# Interface mutations in a minibinder designed against PilT

The target was the twitching motility protein PilT from Verrucomicrobiales.

Target sequence: MAWVVDSCILLDIALADPQFGSASAQCVASRLADGVVACPVSQIEIVPQFGGQMAQVRHFLKQSGIQHHIDWIEADTEAAADGWAAYVKAKRAGQTLKRPIADIQIGGFALRFQDIITRNPDDFRPWFPGLVIIEP

Starting binder sequence: MKRILKYLESSKPYLKKQFSPEQVDEIMRRSREALKKEKLGDSPEDFLKGIEEIHKVIEDVKNQ

The predicted pose of the binder on its target:
């Protein structure tokens, strides 16, 4: 089963973060045989690093072996909606100040693949407790 | 090898935002040397290995 990669990992690799880039690149490289996927939301989130040009995003992902043509499907909407409902319940109880809409969408997509690579497990675990999370 | 070297050159503007001119020159020089030693091809695995090696240089220069 393929691994979904969070936006922060893509930014680490693209030389945006000199502290984490080596570990993130190694983590992705070791999983290429299983498949590594950047969902549509993550592709959008990283585009400013590439001057706003999706062609440059696609070129980087292709060179890295990261799959980037996996469409959003109805099941992903349902999973994201469940995560959003959990977030709204937690926010009403005063448990968080974040507005994690991008993370909720990424986590919802990732549930179909059961796995996510991220440096920020707390952005996903409360809303997607069944998701397997790998930190580089 | 040509893909990772091209990527390294394209990263220079981003490095200039974070490092002094002397640091950028050192990063570029040492990265080219490290990439040469790895004898990398153009596969995705080799591209990511090259990125890993470049970031090791960046981290080392940052910590000097």
């Amino acid at each position: 089963m393929a691994w979904v990669v969070d936006s922060c990992i893509l930014l680490d690799i693209a030389l945006a973060d000199p502290q984490f880039g080596s570990a993130s690149a190694q983590c992705v490289a070791s999983r290429l045989a299983d498949g590594v996927v950047a969902c549509p939301v993550s592709q959008i989130e990283i585009v400013p690093q590439f001057g706003g040009q999706m062609a440059q995003v696609r070129h980087f992902l292709k060179q890295s072996g990261i799959q980037h043509h996996i469409d959003w499907i109805e099941a992903d909407t349902e999973a994201a909606a469940d995560g959003w409902a959990a977030y709204v319940k937690a926010k009403r109880a005063g448990q968080t100040l974040k507005r994690p809409i991008a993370d909720i969408q990424i986590g919802g997509f990732a549930l179909r693949f059961q796995d996510i690579i991220t440096r920020n497990p707390d952005d996903f675990r409360p809303w997607f407790p069944g998701l397997v999370i790998i930190e580089p | 090898m040509k893909r990772i070297l091209k990527y390294l050159e394209s990263s220079k503007p981003y490095l200039k935002k974070q490092f002094s001119p002397e640091q950028v020159d050192e990063i570029m020089r040492r990265s080219r040397e490290a990439l040469k030693k790895e004898k990398l091809g153009d596969s995705p695995e080799d591209f990511l290995k090259g990125i890993e090696e470049i970031h090791k240089v960046i981290e080392d220069v940052k910590n000097q």

All complexes were modelled, and the binding outcomes drawn from them are predictions rather than measurements.

## 1. Glu45→Pro

The first candidate carried Glu45→Pro in binder helix 3, where the glutamate lay against target Leu32. The mutation was predicted to be harmless, and the starting design remained the reference. Proline kept the Leu32 contact, while binder Arg3 settled against target Gln63. Proline is often tolerated near the start of a helix, and this contact apparently needed no charge.

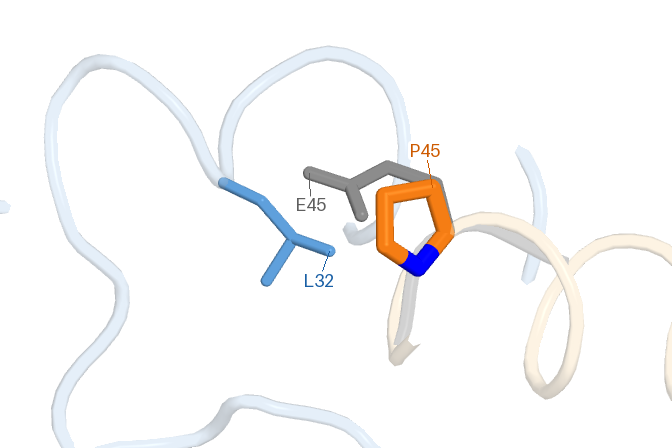
Glu45→Pro beside target Leu32, with the old side chain in gray, the new one in orange and target residues in blue. Throughout, dashed lines are the polar contacts of just the one model drawn; the text counts only contacts that most of the models share.

## 2. Arg3→Glu, Gln18→Asn, Glu45→Asp and Leu48→Ile

In binder helix 1, Arg3 grazed target Gln63, and Gln18 grazed target Leu15, Ala16 and Pro18. In helix 3, Glu45 met target Leu32, and Leu48 nestled among target Val28, Ala29, Leu32 and Ser64. Mutated at all four sites, the candidate severely underperformed in silico and was dropped. No reliable binding arrangement emerged. Branching near the backbone at position 48 may have spoiled a close fit, but no mutation was isolated.

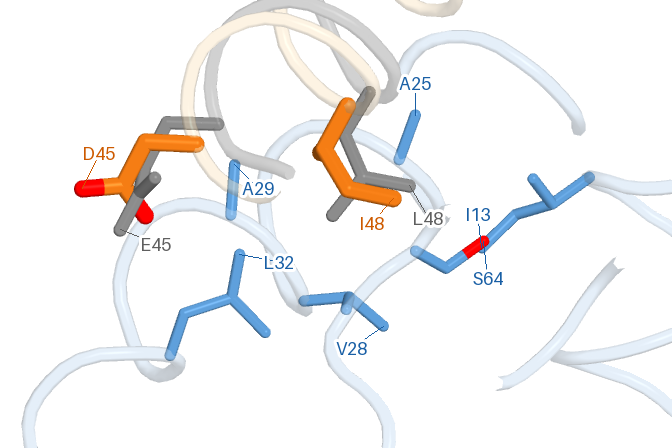
Leu48→Ile and Glu45→Asp, with target Val28, Ala29, Leu32 and Ser64.

## 3. Phe47→Leu

The ring of binder Phe47, in helix 3, rested on target Gln63 and Ser64. With leucine there, the modelled interaction became much weaker, so the reference stood. The binder could not be placed with confidence. Leucine is also hydrophobic, which suggested that the size and flat face of the ring mattered.

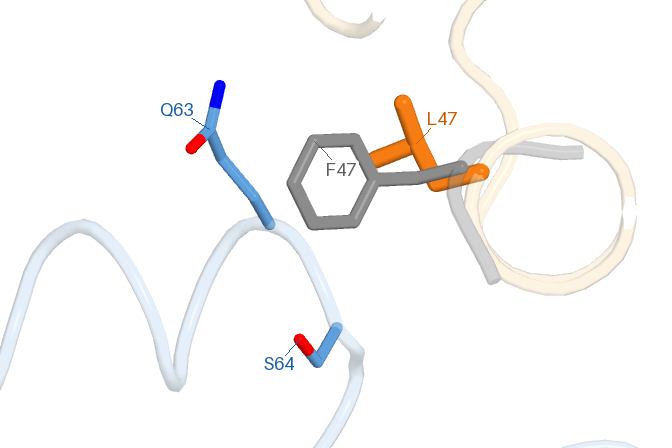
Phe47→Leu, overlaid on the reference pose, near target Gln63 and Ser64.

## 4. Ser11→Phe

Binder Ser11, in helix 1, touched target Leu15. The phenylalanine candidate performed on a par with the reference in silico and was not adopted. The ring contacted target Ala16 instead, apparently trading one small contact for another.

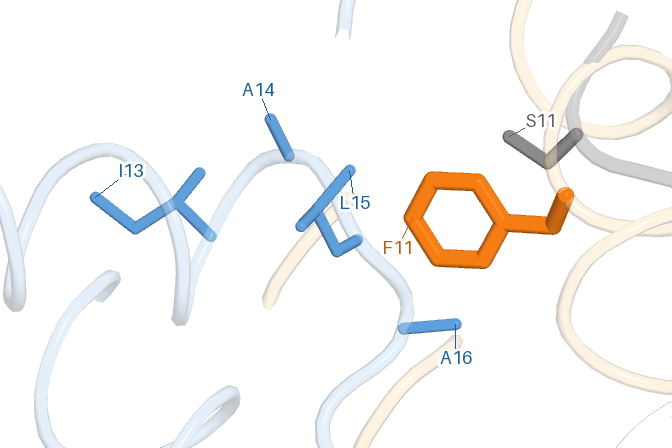
Ser11→Phe beside target Leu15 and Ala16.

## 5. Leu48→Ser

This mutation replaced the binder leucine seated among target Val28, Ala29, Leu32 and Ser64. It was predicted to be very harmful and was discarded. The complex had no dependable geometry. A small polar serine would probably leave this largely hydrophobic patch unfilled.

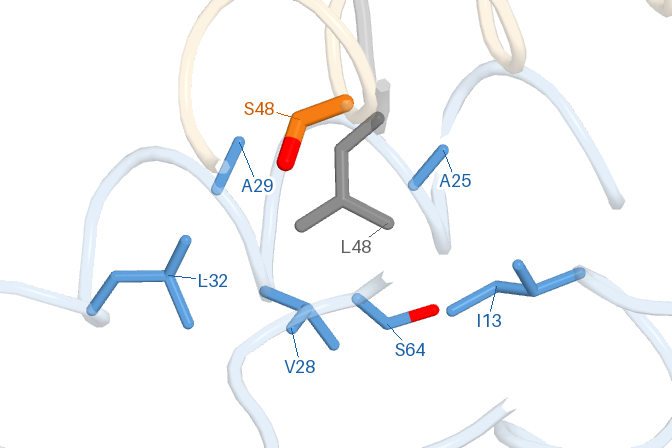
Leu48→Ser, overlaid on the reference pose, with target Val28, Ala29, Leu32 and Ser64.

## 6. Tyr14→Glu

Binder Tyr14, in helix 1, formed a hydrogen bond to the backbone of target Gln49. Glutamate left the modelled interaction essentially unchanged, and the reference was kept. The new side chain lay against target Leu15 without that bond. The tyrosine thus seemed to contribute little, or the new contact offset its loss.

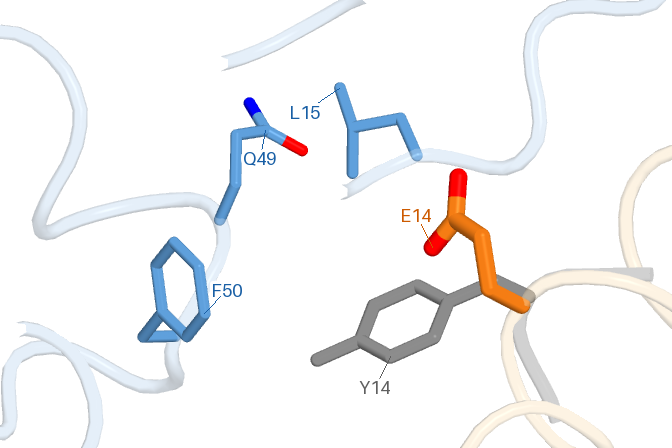
Tyr14→Glu near target Leu15, Gln49 and Phe50.

## 7. Ile58→Leu

Binder Ile58, in helix 3, leaned on Pro18 in a target loop. The leucine candidate outperformed the reference in silico and replaced it. Leucine retained the Pro18 contact, while binder Glu52 lost touch with target Gln26. These contacts did not explain the gain, although leucine's greater preference for helices may have helped.

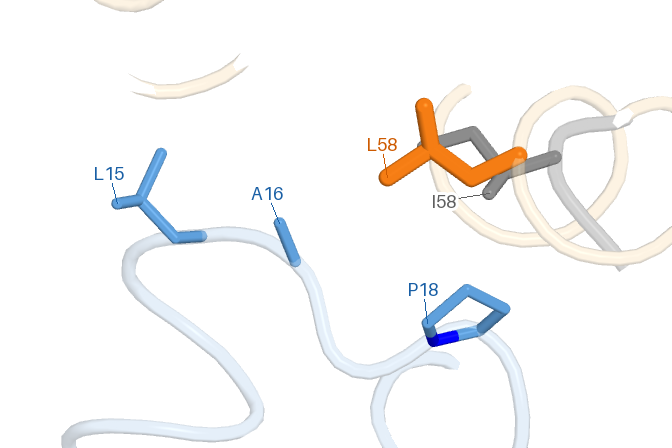
Ile58→Leu with target Leu15, Ala16 and Pro18.

## 8. Pro44→Ala, Glu45→Val, Phe47→Tyr and Leu58→Val

These mutations all lay in binder helix 3. Pro44 had contacted target Gly65, Glu45 target Leu32, Phe47 target Phe60, Gln63 and Ser64, and Leu58 target Pro18. The modelled interaction weakened sharply, and the candidate was set aside.

Ala44 and Val45 only skimmed the target, Val58 stayed on Pro18, and Tyr47 no longer reached Phe60. Binder Tyr7 also left Phe60 and moved its backbone hydrogen bond from target Ala14 to Ile13, while binder Tyr14 lost its packing with target Gln49. New contacts from binder Arg3 and Gln18 evidently did not compensate. Looser packing was a plausible cause, though no single mutation could be blamed.

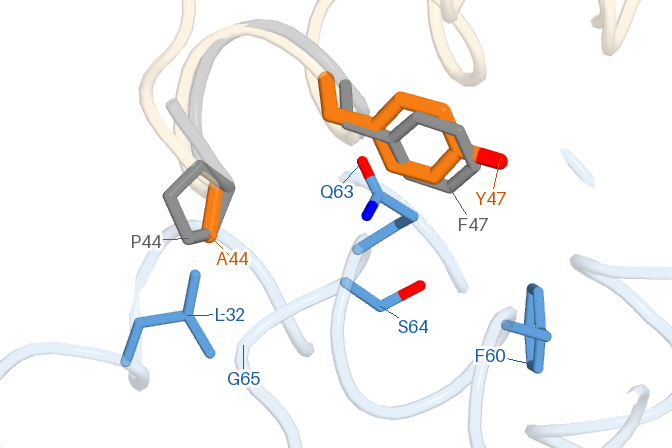
Phe47→Tyr and Pro44→Ala, with target Phe60, Gln63, Ser64 and Gly65.

## 9. Leu48→Val

Valine was substituted for the binder leucine that met target Val28, Ala29, Leu32 and Ser64. The candidate fell far below the reference in silico and was not kept. Its position on the target was uncertain. Together with the serine result, this suggested that the patch required leucine's reach and shape as well as hydrophobicity.

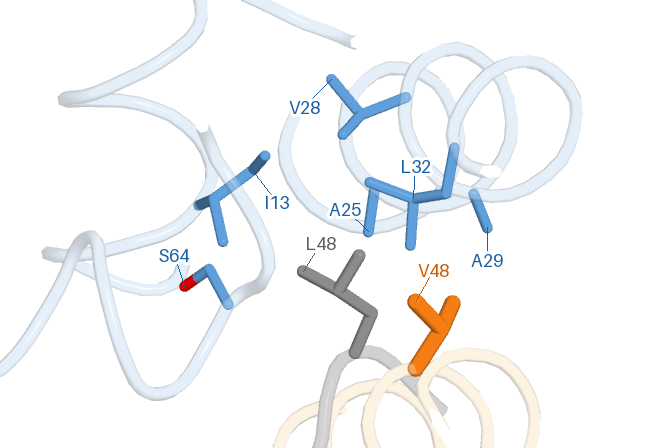
Leu48→Val facing target Val28, Ala29, Leu32 and Ser64.

## 10. Leu58→Trp

Binder Leu58 rested against target Pro18. Tryptophan in its place was predicted to be highly harmful, and leucine stayed. No credible complex was obtained. Aromatic rings often stack well on proline, but the indole may have been too bulky for the space beside this loop.

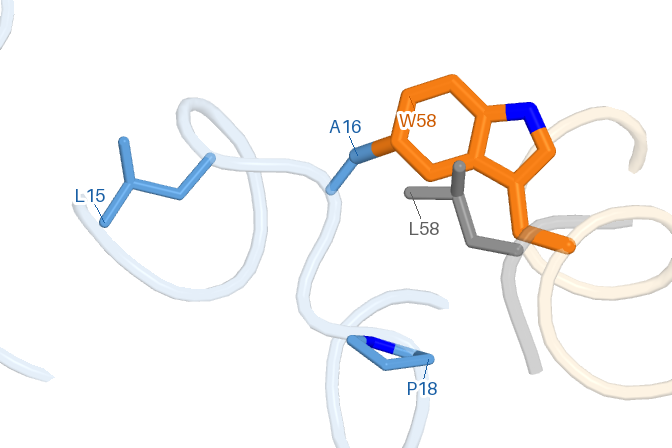
Leu58→Trp beside target Leu15, Ala16 and Pro18.

## 11. Phe47→Tyr

This candidate added only a hydroxyl to the binder ring that touched target Phe60, Gln63 and Ser64. It underperformed in silico and was not carried forward.

Tyr47 kept Gln63 and Ser64 but lost Phe60. As in candidate 8, binder Tyr7 left Phe60 and switched its hydrogen bond from target Ala14 to Ile13, and binder Arg3 bonded to Gln63. Binder His55 also lost its bond to the target Asp12 backbone. The hydroxyl probably fitted poorly near Phe60 and shifted the binder. The loss was smaller than in candidate 8, implying that the other mutations there had added to it.

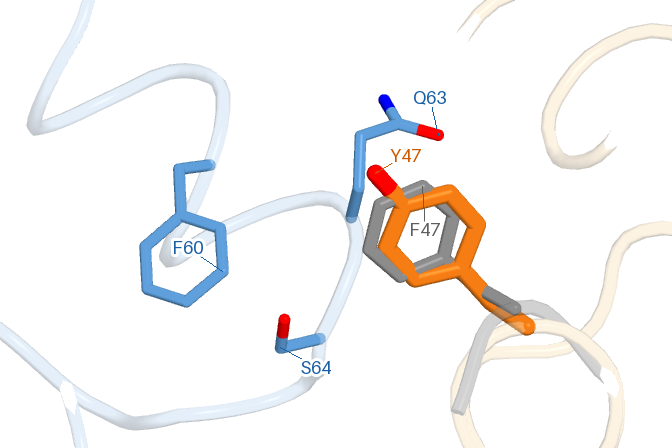
Phe47→Tyr with target Phe60, Gln63 and Ser64.

## 12. Tyr7→Arg, Leu48→Phe, His55→Gln and Leu58→Lys

Binder Tyr7, in helix 1, hydrogen-bonded to the target Ala14 backbone and touched target Phe60. His55, in helix 3, bonded to the backbone of target Asp12, Ile13 and Leu15 and lay against Leu15, Gly21 and Ser22. Binder Leu48 occupied the patch around target Val28, and Leu58 met target Pro18. Changing all four made the modelled interaction far weaker, and the reference was retained. No well-defined pose remained. Crowding at position 48, lost hydrogen bonds or added charge could each have contributed.

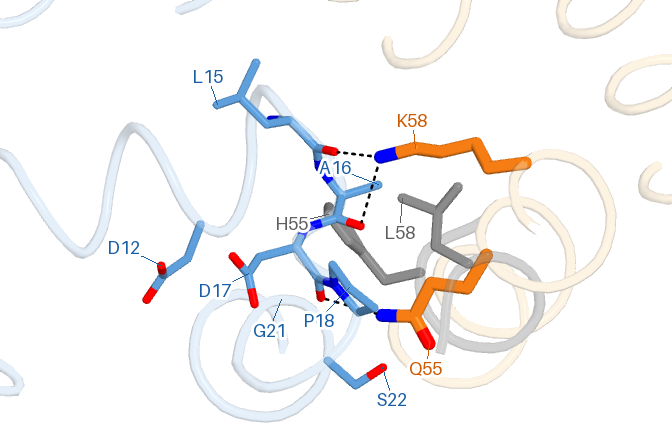
His55→Gln and Leu58→Lys, with target Asp12, Leu15, Pro18, Gly21 and Ser22.

## 13. Leu15→Asp

The binder's own Leu15, in helix 1, made no consistent contact with the target. Its mutation to aspartate was predicted to be very harmful and was rejected. The binder's placement became unreliable, which direct contacts could not explain. The leucine may have supported the binder's fold, where a charged residue with a low helix preference would be disruptive.

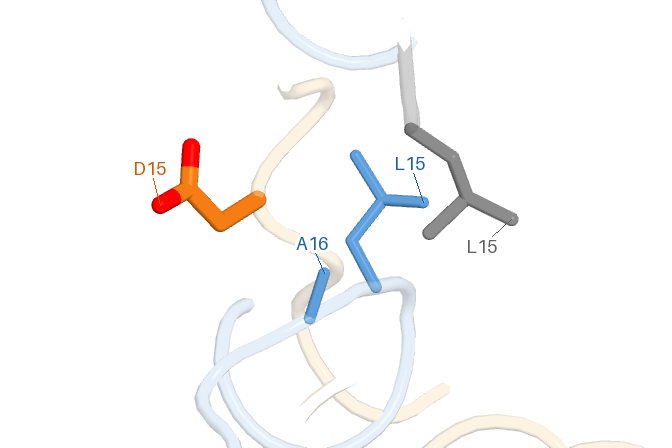
Binder Leu15→Asp, overlaid on the reference pose, near target Leu15 and Ala16.

## 14. Tyr14→Arg

In the reference, binder Tyr14 lay against target Gln49 and hydrogen-bonded to the backbone of Gln49 and Gly51. Arginine strengthened the modelled interaction, and this candidate became the reference.

Arg14 bridged the backbones of target Ala14 and Gln49 and touched target Ala16. Binder Gln18 also gained a bond to the target Leu15 backbone and a contact with target Pro18. A long, flexible, positively charged donor probably suited the backbone carbonyls here better than tyrosine or glutamate.

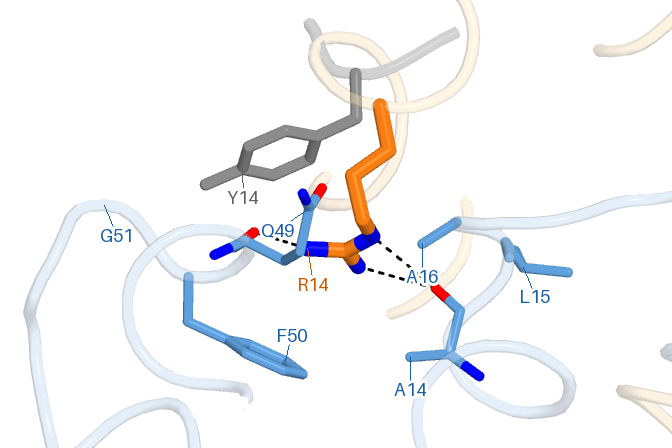
Tyr14→Arg with target Ala14, Ala16, Gln49 and Gly51.

## 15. Arg14→Trp

Tryptophan replaced the binder arginine that linked the backbones of target Ala14 and Gln49 and touched Ala16. The candidate underperformed by a wide margin in silico, so arginine remained. Trp14 lay on target Leu15 and made neither hydrogen bond. Binder Ser11 lost its contact with target Leu15, and binder Gln18 lost its newly gained contacts. The large, rigid indole probably could not reach the carbonyls and displaced its neighbors.

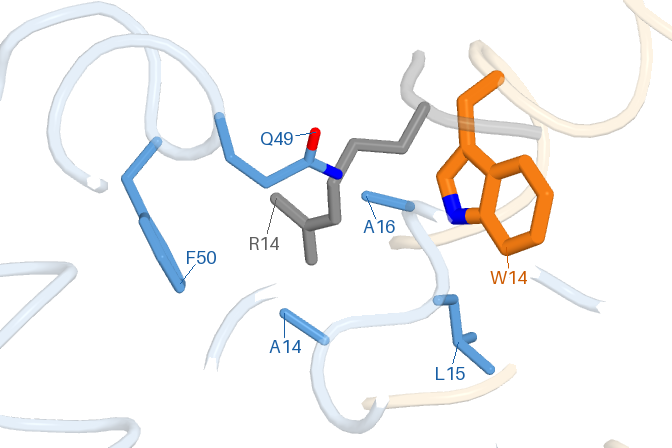
Arg14→Trp near target Ala14, Leu15, Ala16 and Gln49.

## 16. Arg14→Lys

The same binder arginine, bonded to target Ala14 and Gln49, was next exchanged for lysine. This mutation was predicted to be helpful and entered the reference. Lys14 preserved both backbone bonds but gave up the contact with target Ala16. Its compact charged tip may have fitted between the carbonyls more easily, although the contacts alone did not account for the gain.

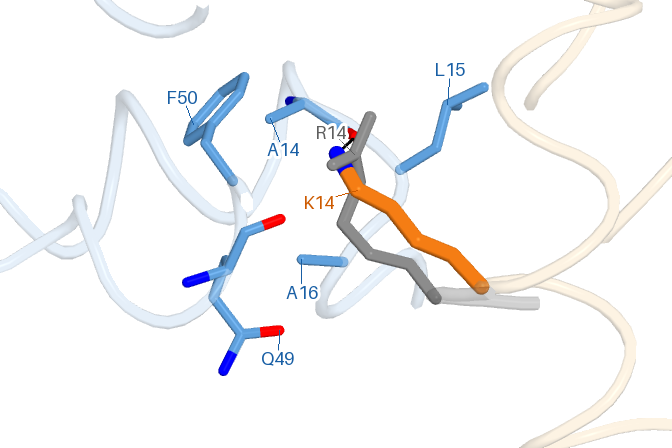
Arg14→Lys with target Ala14, Ala16 and Gln49.

## 17. His55→Ile

Binder His55 now hydrogen-bonded to the backbone of target Asp12 and Pro18 and touched target Leu15, Pro18, Gly21 and Ser22. The modelled interaction grew weaker with isoleucine, and the reference did not change.

Ile55 contacted target Ala16, Pro18 and Gly21, but its side chain could not form hydrogen bonds. Binder Lys14 lost its bond to target Ala14, and binder Tyr7 left target Leu15 and Phe60. Binder Leu48 gained target Ile13 and Ala25, and Glu52 bonded to target Gln26. In this background, the losses apparently outweighed the gains.

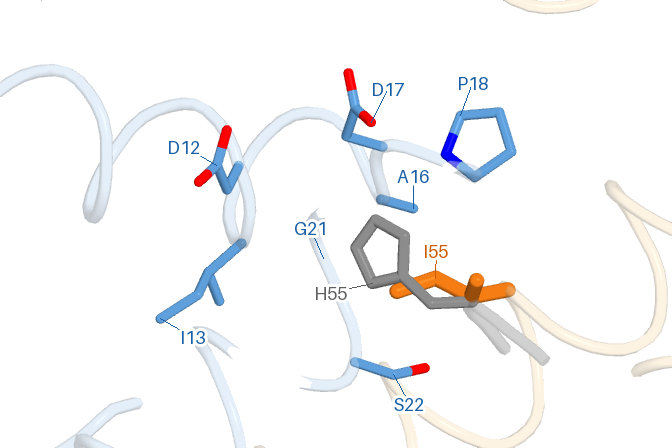
His55→Ile with target Asp12, Ala16, Pro18, Gly21 and Ser22.

## 18. Ser11→Leu, Lys14→Arg, His55→Ile and Leu58→Ile

Binder Ser11 only brushed target Leu15, and Lys14 bonded to the backbones of target Ala14 and Gln49. Binder His55 bonded to the target Asp12 and Pro18 backbones, and Leu58 rested on Pro18. With these four replaced, the candidate outperformed the reference in silico and succeeded it.

Leu11 covered target Leu15 and Ala16, and Arg14 touched target Leu15 while bonding to Gln49. Ile55 met target Ala16, Pro18 and Gly21, with Ile58 only lightly engaged. Binder Tyr7 gained a bond to the target Ile13 backbone but left target Leu15 and Phe60. Binder Glu52 bonded to target Gln26 and took over target Ala25 from binder Ile51.

Isoleucine at 55 had been unfavorable alone, and the residues restored at 14 and 58 had each been surpassed earlier. Leu11 and Ile55 may have jointly enclosed the target surface around Ala16, but Ser11→Leu was never tested alone, so the gain could be assigned only to the combination.

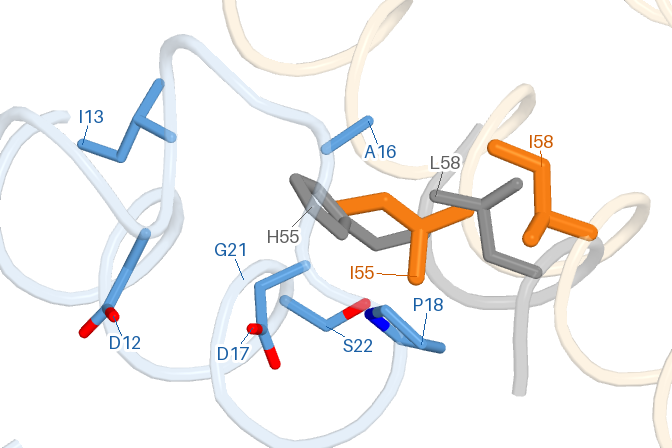
His55→Ile and Leu58→Ile, with target Asp12, Ala16, Pro18 and Gly21.

## 19. Arg3→Lys

Binder Arg3, in helix 1, made only glancing contact with target Gln63. Lysine was predicted to be harmless but offered no advantage, and arginine was kept. Lys3 rested against Gln63, while binder Glu52 lost target Ala25. This peripheral position seemed to accept either long, basic side chain.

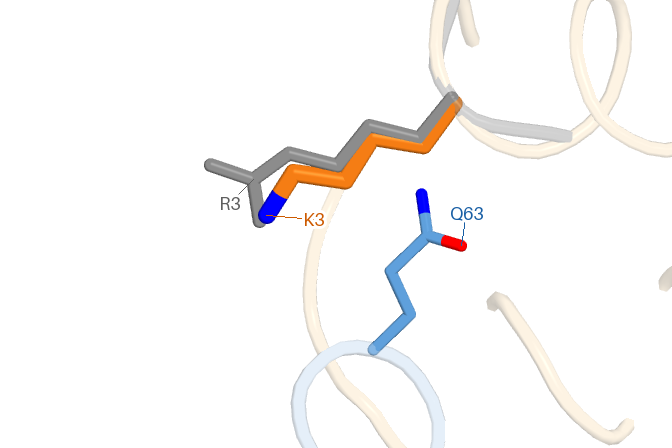
Arg3→Lys beside target Gln63.

## Final design and target preferences

Candidate 18 was the best design overall. It far outperformed the starting binder in silico and had a confidently modelled interface. Its net mutations were Ser11→Leu, Tyr14→Arg and His55→Ile.

Final binder sequence: MKRILKYLESLKPRLKKQFSPEQVDEIMRRSREALKKEKLGDSPEDFLKGIEEIIKVIEDVKNQ

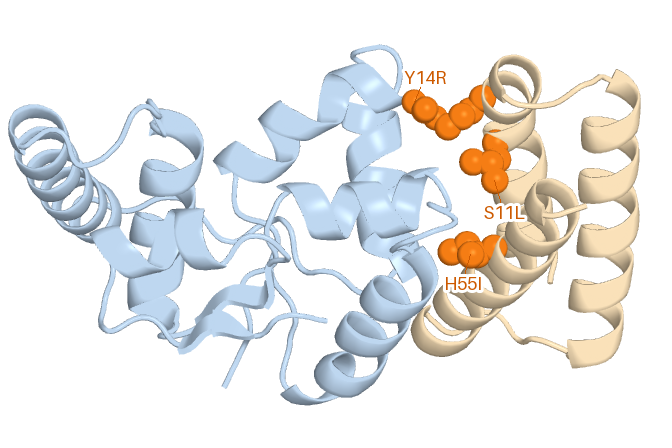
The final complex, with the target in pale blue, the binder in pale orange and side chains that differ from the start as orange spheres.

The predictions favored a closely fitted hydrophobic anchor on binder helix 3, with Phe47 against target Phe60, Gln63 and Ser64, and Leu48 against target Val28, Ala29 and Ser64. Every candidate that changed either residue fared worse. Binder Ile51 on target Ile13 and Glu52 on target Ala25 and Gln26 extended this surface, though neither was varied.

On helix 1, the models favored hydrogen-bond donors, with lysine or arginine at 14 reaching toward target Gln49, and Tyr7 bonding to the backbone of target Ile13 and Ala14. Around target Leu15, Ala16 and Pro18, they favored medium-sized aliphatic side chains at binder positions 11, 55 and 58. Isoleucine at 55 was favored over histidine only alongside the accompanying mutations. Binder positions 3 and 45 tolerated the single substitutions tried.

The predictions argued against shrinking Leu48, replacing Phe47 with leucine or tyrosine, placing tryptophan at 14 or 58, and putting aspartate at binder position 15, even though that position made no steady contact with the target.